Editing an antibody Fv against a DUF370 protein

The target was a DUF370 domain-containing protein from Isachenkonia alkalipeptolytica, possibly one domain of the full protein. The site combined a helical surface with neighbouring strands and loops.

Target sequence: MKKGYNSKIGGNPLYIHLGGNAIVSSRDLLYIFDVKAFHQSKVNRELLRKMEAAGRVVTLEKGKSRSVIFIKRKNQPITIYYSPITAFTLLRRRNQYK

Starting antibody Fv: VH: QVQLQESGPGLVKPSETLSLTCTVSGGSVSSSSNDWGWIRQPPGKGLEWIGSISHSGSTSYNPSLKSRVTISVDTSKNQFSLKMNSMTAADTAVYYCAREPKPTPKPDGPPVEGTFDYWGQGTLVTVSS VL: QSALTQPPSVSGAPGQRVAISCTGSSADDDYETVVHWYQQLPRTAPKLLIYGEKNRASGVPDRFSGSQSGTSASLVITGLQPEDEADYFCQSYNYITDTSVFGTGTKVTVL

Predicted starting complex, target first:
């Protein structure tokens, strides 16, 4: 993500760096959660378990995670990423045109 | 196809440092597809995860052991290693190295993270005066 | 992180069904995750048996099955065979802390 990521459309960047080596299109980003807030909901924990069992959950960097990110690519199931970057920072990256 | 083999001393004196090495064949420790772990088992008892390391050298450790454990990777020898300081009789155990797959999300569901799918045969480390 | 509690032992005759529970501590259950299972035959290394709650690893017979509800998981062996006599461990991975914990282990005895 860091290399060459300066393109923007309509005030939002085209691509967002999620941590590790993961760079995603801003159009594919559905949700960003603080990791602790995400895990307080029983419904979210049940969803996580189902997504884990389907192989759709990935930790981006070794070490503690700070955020949970939902990605939906065209014609693909949702993928969940755990990132060491805070939800606050990721939201700023999504909206940094300001 | 991937094989792991532990090596190191079988006997360690109290208060000294354990140093073990895991040699990987049929695969590469530098691959971003896997993390690598150390697990131990005291005789007649259960399994305890010690820690894991990524291809880039990032680590995660069991909180109860973190203060005295260091895991490192040597890509030139295709090895990863465990050092554990201040050994006591309670640390007598069979020590295993294992592969921890790190799948990339795919439409058809790759393996789940956090499993240990290939294991070495284990090496007994006895802590005795 | 949570402890995973298993019964110390279970037993059954050949052909019978045995079940092994794996239960997270309620004091540490602010995180529910998928449970994996390992078989350890006598004097050998553990072998991944069930991953992702209910998926059998390569070469694992279909008489082994896993299930999970809430903070509790179960490994079921139907048609128990003498070669199933082993220790069985559950394990979970915490996505928040990037840590793993193994269950206390269950010895299966074939009578």
């Amino acid at each position: 993500m860091k290399k060459g990521y300066n393109s923007k459309i309509g005030g939002n960047p085209l691509y967002i760096h999620l941590g590790g080596n993961a760079i995603v299109s801003s159009r594919d980003l559905l949700y960003i959660f603080d990791v602790k807030a995400f895990h307080q909901s029983k419904v979210n924990r049940e969803l996580l378990r189902k997504m884990e069992a389907a192989g759709r959950v990935v930790t981006l960097e070794k070490g503690k995670s700070r955020s949970v990110i939902f990605i939906k690519r065209k014609n693909q199931p949702i993928t969940i990423y755990y990132s060491p970057i805070t939800a606050f920072t990721l939201l700023r990256r999504r909206n940094q045109y300001k | 196809q991937v094989q792991l083999q532990e090596s190191g001393p079988g006997l360690v004196k109290p208060s000294e440092t354990l140093s073990l090495t895991c040699t990987v064949s049929g695969g590469s420790v530098s691959s971003s597809s896997n993390d690598w772990g150390w697990i131990r088992q005291p005789p007649g008892k259960g399994l305890e995860w010690i820690g894991s390391i990524s291809h880039s050298g990032s680590t995660s450790y069991n909180p109860s052991l973190k203060s005295r454990v260091t895991i490192s990777v040597d890509t030139s020898k295709n090895q990863f290693s465990l050092k554990m300081n201040s050994m006591t009789a309670a640390d007598t155990a069979v020590y295993y190295c294992a592969r921890e797959p790190k799948p990339t999300p795919k439409p058809d569901g790759p393996p789940v993270e956090g499993t240990f799918d290939y294991w070495g045969q284990g090496t007994l480390v006895t802590v005795s005066s | 992180q949570s402890a995973l509690t298993q019964p110390p032992s279970v037993s059954g005759a050949p052909g019978q069904r045995v079940a092994i529970s794996c239960t997270g501590s309620s004091a540490d259950d602010d995180y529910e995750t998928v449970v994996h299972w390992y078989q350890q035959l006598p004097r050998t290394a553990p072998k991944l048996l069930i991953y992702g709650e209910k998926n059998r690893a390569s070469g694992v017979p279909d008489r082994f099955s896993g299930s999970q509800s809430g903070t509790s998981a179960s490994l079921v062996i139907t048609g128990l065979q003498p070669e199933d006599e082993a220790d069985y461990f559950c394990q979970s991975y915490n996505y928040i802390t990037d840590t793993s914990v193994f269950g206390t282990g269950t010895k299966v005895t074939v009578l």

Residues are numbered sequentially along each chain, without an antibody numbering scheme. All structures and outcomes here were predicted by a model, and none was tested experimentally.

1. The first mutant carried heavy p.Asp35Met in CDR-H1, where the aspartate formed a salt bridge with target Lys62. It was predicted to bind far worse than the start, which remained the running best. No reliable pose emerged. Methionine is longer and uncharged, so it probably deprived the lysine of an important partner.

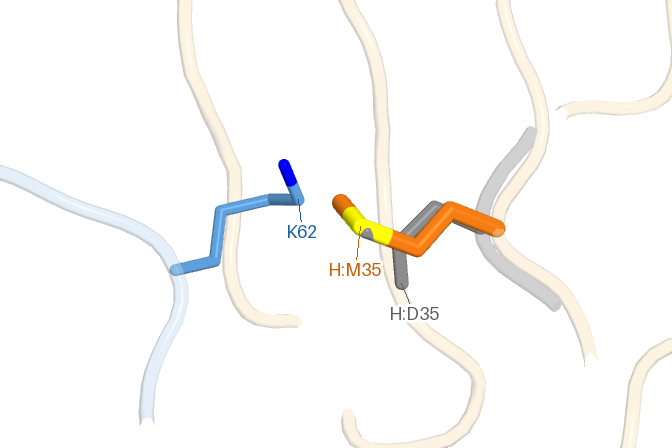
Heavy p.Asp35Met laid onto the earlier pose near target Lys62, with the old side chain gray, the new one orange and the target blue. The close-ups each come from a single predicted structure, whose polar contacts are dashed; a bond that most other predictions lack is treated as absent in the text.

2. Heavy p.Pro105Val changed a CDR-H3 proline that grazed target Arg56. The edit was predicted to be harmless but no help, and was not kept. Valine brushed target Tyr81 instead, and light Tyr95 gained a backbone hydrogen bond to target Ser65. Trading one marginal contact for another apparently mattered little.

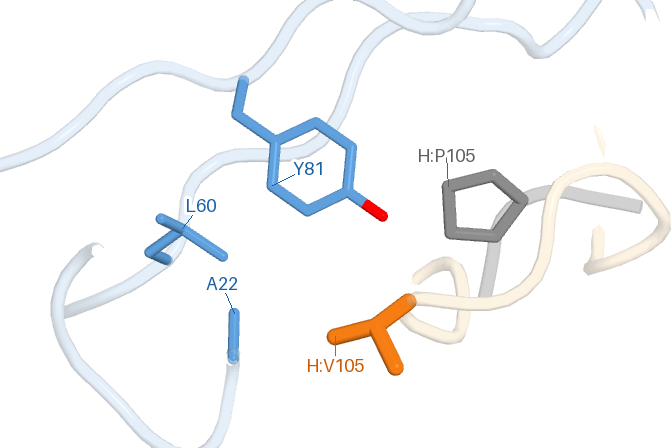
Heavy p.Pro105Val near target Ala22, Leu60 and Tyr81, with the old binder laid onto the new pose.

3. Heavy p.Ser60Arg came with light p.Tyr95Phe. The CDR-H2 serine lay against target Lys62, and the CDR-L3 tyrosine against target Glu52, Val57 and Tyr82. Computed binding went down sharply, and both edits were dropped. The complex could not be placed with confidence. Arginine may have crowded and repelled the lysine, while phenylalanine lacks a hydrogen-bonding hydroxyl, but their effects could not be separated.

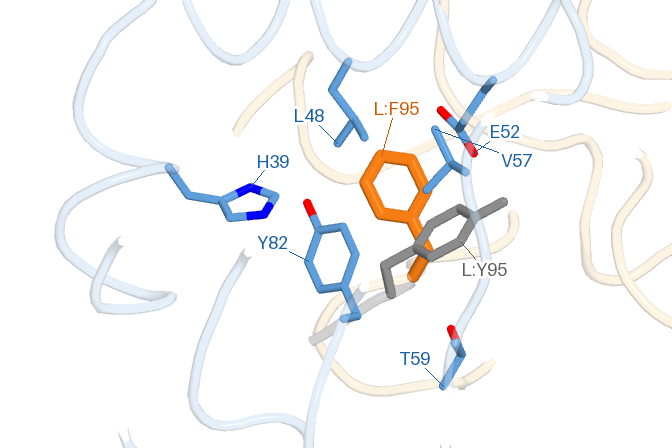
Light p.Tyr95Phe laid onto the earlier pose near target Glu52, Val57 and Tyr82.

4. Light p.Tyr95Lys alone replaced the same ring beside target Glu52, Val57 and Tyr82. This mutant underperformed in silico and was set aside. Lysine made a salt bridge to target Glu52 and a hydrogen bond to target Thr59, and still touched target Tyr82. However, the pose shifted: despite new contacts elsewhere, heavy Lys102 and Glu113 lost their hydrogen bonds to the backbone of target Thr59. The ring may have helped hold the orientation those bonds needed.

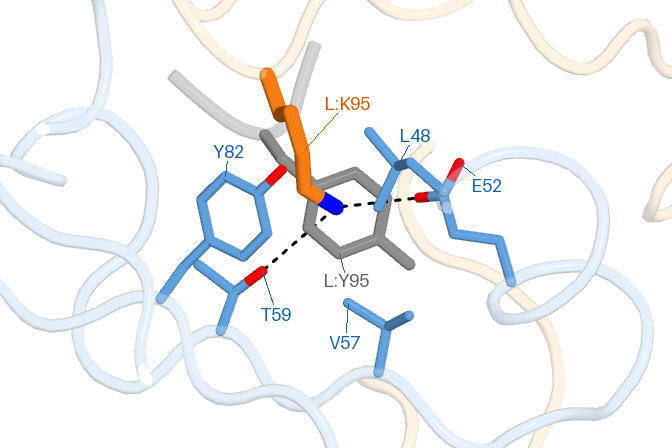
Light p.Tyr95Lys with target Glu52, Val57, Thr59 and Tyr82.

5. Light p.Tyr31Asn and light p.Gly52Lys altered a CDR-L1 tyrosine resting on target His39 and a CDR-L2 glycine just reaching target Ala53. The result was a poorer predicted binder, and neither edit was kept. Asparagine found no lasting contact, lysine leaned on target Ala53, and heavy Pro110 left target Gly55. Either lost aromatic packing or a bulky charge in place of glycine could have been responsible.

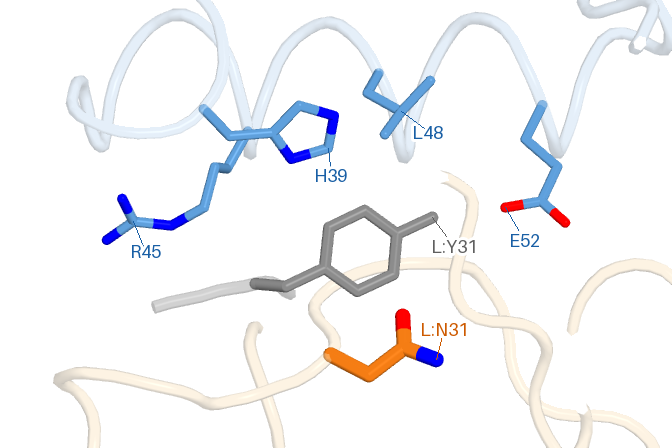
Light p.Tyr31Asn with target His39, Arg45, Leu48 and Glu52.

6. Heavy p.Ser60Pro and heavy p.Pro110Ile changed the serine beside target Lys62 and a CDR-H3 proline on target Gly55. The pair was predicted to be very harmful and was discarded. There was no trustworthy pose to inspect. Proline restricts the backbone and removes its amide hydrogen, so it may have distorted CDR-H2, although the isoleucine could also have contributed.

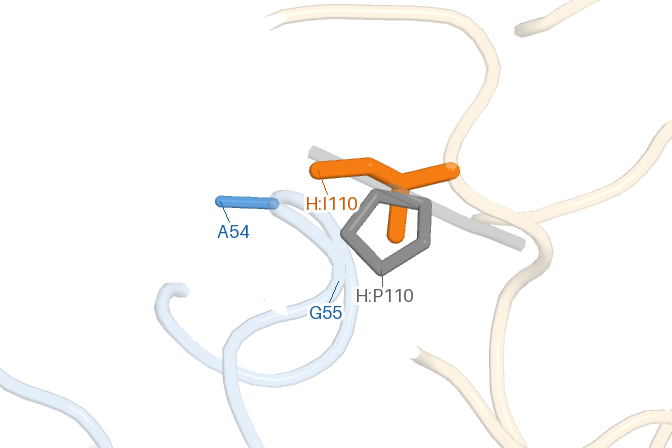
Heavy p.Pro110Ile with target Ala54 and Gly55.

7. Heavy p.Lys106Trp was paired with light p.Val34Phe. The CDR-H3 lysine had no stable partner, while the CDR-L1 valine sat against target Arg49, Glu52 and Ala53. Computed binding stayed about level, so the running best stood. Tryptophan skimmed target Ala54 and Gly55, phenylalanine kept the valine's partners, and heavy Pro110 lost target Gly55. The larger rings seemed to add little useful packing.

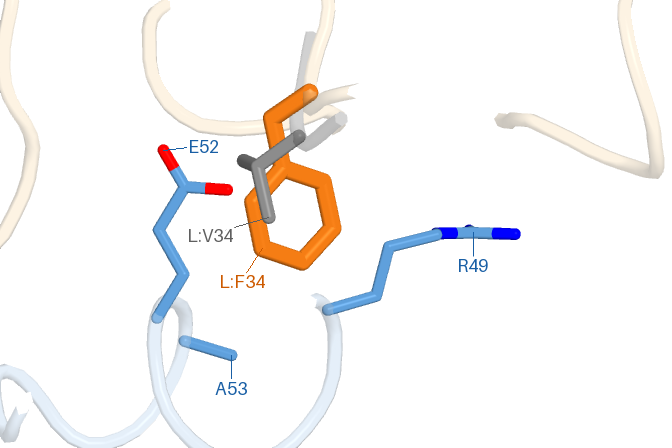
Light p.Val34Phe with target Arg49, Glu52 and Ala53.

8. Heavy p.Pro110Leu replaced only the proline on target Gly55. This mutant was predicted to bind about as well as the running best and was not adopted. Leucine made no persistent target contact, suggesting that the contact with the glycine was dispensable.

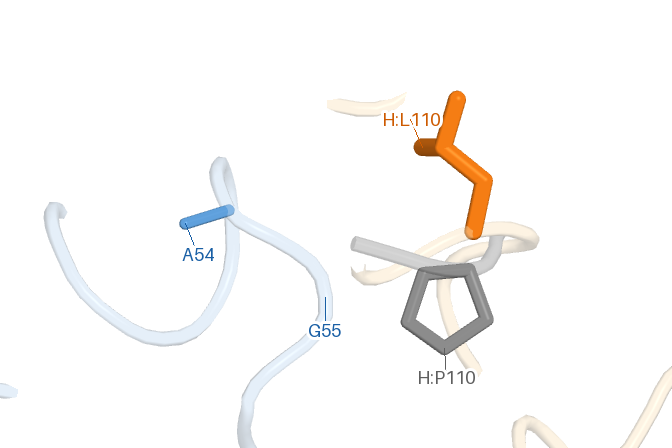
Heavy p.Pro110Leu with target Ala54 and Gly55.

9. Light p.Tyr31His and light p.Ile96Ala shrank residues that both touched target His39. The CDR-L3 isoleucine also met target Val35 and shared a backbone hydrogen bond with target Ser65. The mutant outperformed the start in silico and became the running best. Histidine had no steady partner and alanine kept only target His39, but heavy Ser52 now lay against target Lys62 and heavy Glu100 formed a salt bridge with it. Smaller light-chain residues may have let the heavy chain settle around that lysine, though neither edit was tested alone.

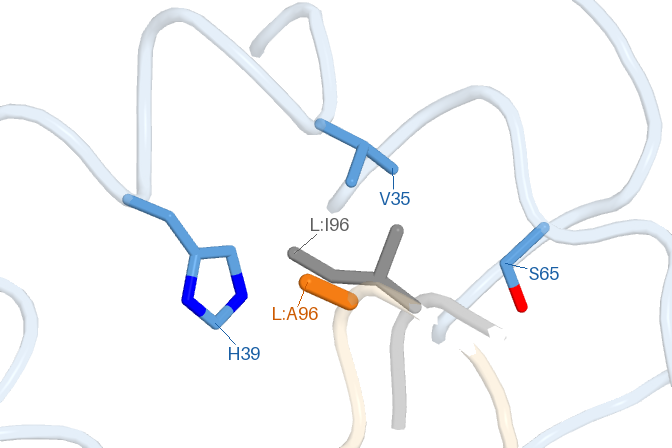
Light p.Ile96Ala with target Val35, His39 and Ser65.

10. On that background, heavy p.Pro111Glu changed a CDR-H3 residue with no regular contact, and light p.Thr33Ile changed a CDR-L1 residue that grazed target Arg49. Computed binding went up, and both edits joined the running best. The glutamate only brushed target Gly55, and the isoleucine target Arg49. Heavy Val112 lost target Glu52, but light Glu32 gained packing against target Glu46 and Arg49 and a salt bridge with the latter. The benefit was plausibly indirect, through repositioning of this acidic neighbour.

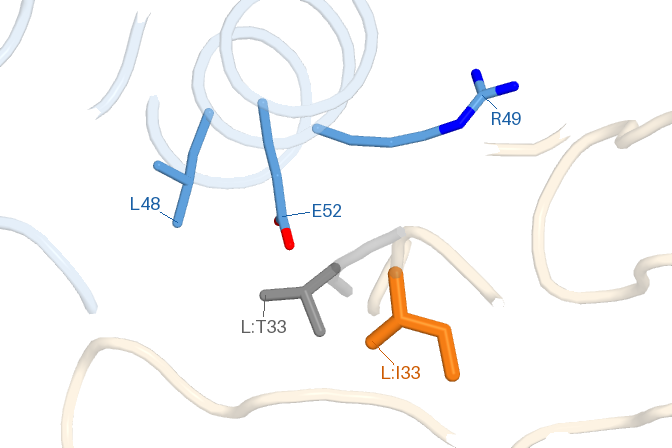
Light p.Thr33Ile with target Leu48, Arg49 and Glu52.

11. Heavy p.Thr59Ser accompanied heavy p.Glu100Phe. The CDR-H2 threonine lightly touched target Lys62 and Gly63, and the CDR-H3 glutamate paired with that lysine's charge. This was a much poorer predicted binder and was rejected. Serine still grazed the lysine, but phenylalanine held no contact. Heavy Ser52 and Ser60 also lost the lysine, and heavy Glu113 lost target Val58. Removing the salt bridge seemed the likelier cause, without being isolated.

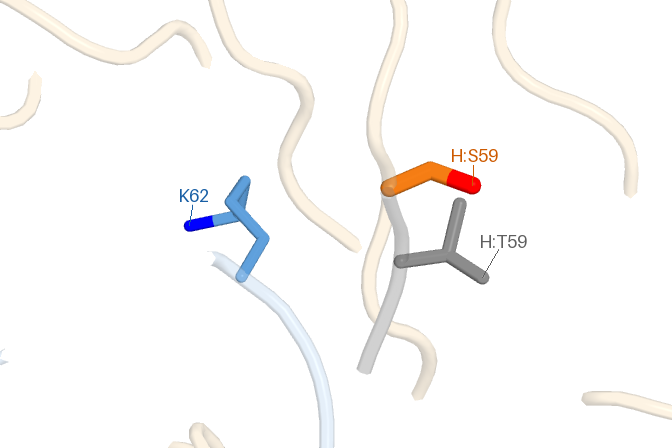
Heavy p.Thr59Ser with target Lys62.

12. Heavy p.Ser52Thr was combined with light p.Asp30Pro. The CDR-H2 serine flanked target Lys62, while the CDR-L1 aspartate touched target Lys42 and made a salt bridge with target Arg45. The mutant was predicted to bind far worse, leaving the running best unchanged. No dependable pose was found. An extra methyl group may have crowded target Lys62, or proline may have cost the light loop both a charge pair and its shape.

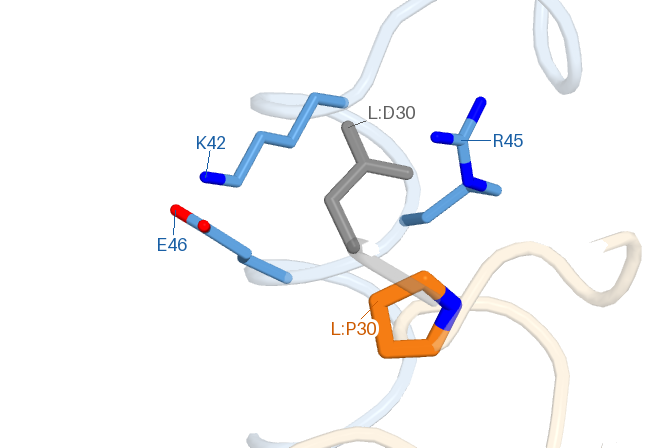
Light p.Asp30Pro laid onto the earlier pose near target Lys42, Arg45 and Glu46.

13. Heavy p.Pro110Val edited a proline that by now rested on target Ala54. It was predicted to be helpful and entered the running best. Valine rested on the same alanine, so the contacts did not explain the gain. Leucine had been neutral on an earlier background and isoleucine was never tried alone, leaving no general rule for this position.

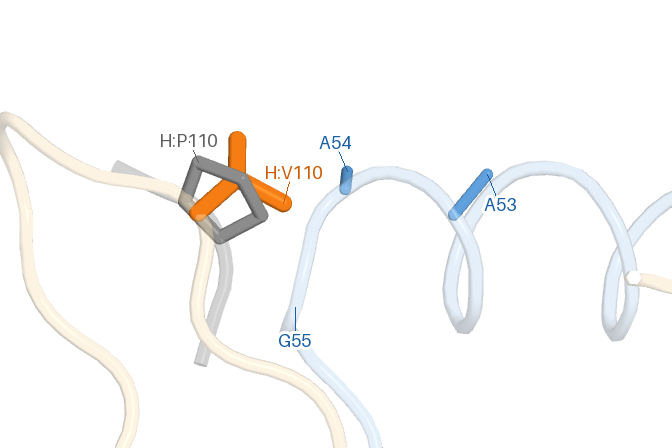
Heavy p.Pro110Val with target Ala53, Ala54 and Gly55.

14. Heavy p.Ser58Asp came with light p.Glu32Leu. The CDR-H2 serine hydrogen-bonded to target Glu61 and touched target Lys62, and the glutamate formed a salt bridge with target Arg49. Computed binding went down, and neither edit was retained. Aspartate gained a salt bridge to target Lys64 but sat close to the negative target Glu61, while leucine scarcely reached the arginine. Repulsion, the lost charge pair, or both probably outweighed the new bridge.

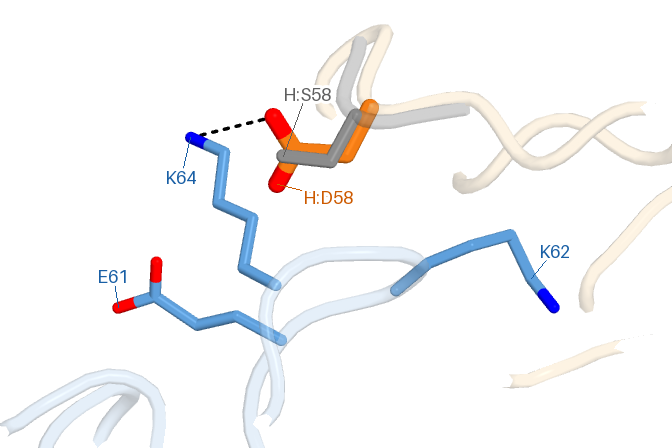
Heavy p.Ser58Asp with target Glu61, Lys62 and Lys64.

15. Heavy p.Ser52Arg and light p.His31Tyr changed the serine beside target Lys62 and a histidine that now lay against target Arg45 and hydrogen-bonded to it. The mutant greatly underperformed in silico and was dropped. Its pose was too uncertain to read. Tyrosine had been accommodated in the starting design, which cast more suspicion on a large positive residue beside the lysine, although the light loop had since changed.

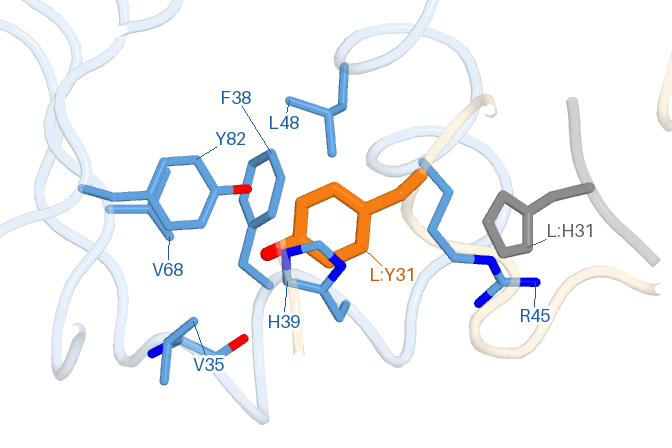
Light p.His31Tyr laid onto the earlier pose near target Phe38, His39, Arg45 and Leu48.

The overall best was mutant 13, a far better predicted binder than the start. It carried heavy p.Pro110Val and p.Pro111Glu with light p.Tyr31His, p.Thr33Ile and p.Ile96Ala.

Final design: VH: QVQLQESGPGLVKPSETLSLTCTVSGGSVSSSSNDWGWIRQPPGKGLEWIGSISHSGSTSYNPSLKSRVTISVDTSKNQFSLKMNSMTAADTAVYYCAREPKPTPKPDGVEVEGTFDYWGQGTLVTVSS VL: QSALTQPPSVSGAPGQRVAISCTGSSADDDHEIVVHWYQQLPRTAPKLLIYGEKNRASGVPDRFSGSQSGTSASLVITGLQPEDEADYFCQSYNYATDTSVFGTGTKVTVL

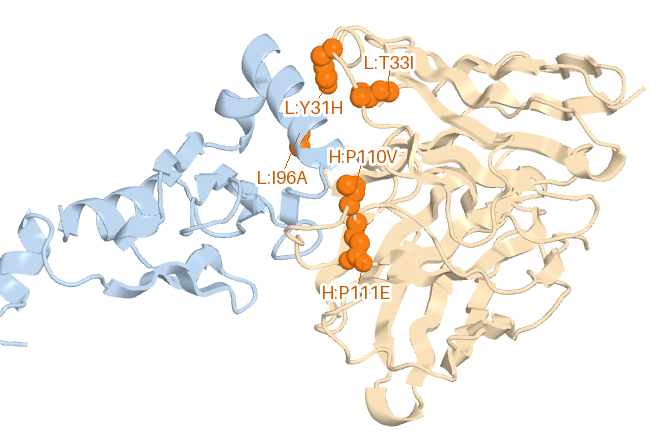
The final complex, with the target pale blue, the binder pale orange and side chains that differ from the start as orange spheres.

The predictions favored, above all, an acidic cradle for target Lys62: carboxylates at heavy Asp35, heavy Glu100 and light Asp98, lined by the small, polar heavy Ser52, Ser58 and Ser60. On the helical surface they favored charge pairing too, with light Asp30 and the hydrogen-bonding light His31 facing target Arg45, and light Glu32 and Glu53 facing target Arg49.

Between these patches, the favored design hydrogen-bonded to target Thr59 through heavy Lys102, heavy Glu113 and light Tyr93, and kept the aromatic light Tyr95 against target Glu52, Val57 and Tyr82. Modest nonpolar side chains sufficed at light Val34, light Ala96 and heavy Val110.

The predictions argued against removing the acid at heavy Asp35 or exchanging light Tyr95 for lysine. Less certainly, because the edits came in pairs, they disfavored removing the acids at heavy Glu100 and light Asp30 and Glu32, or putting bulk, charge or proline in place of the serines around target Lys62.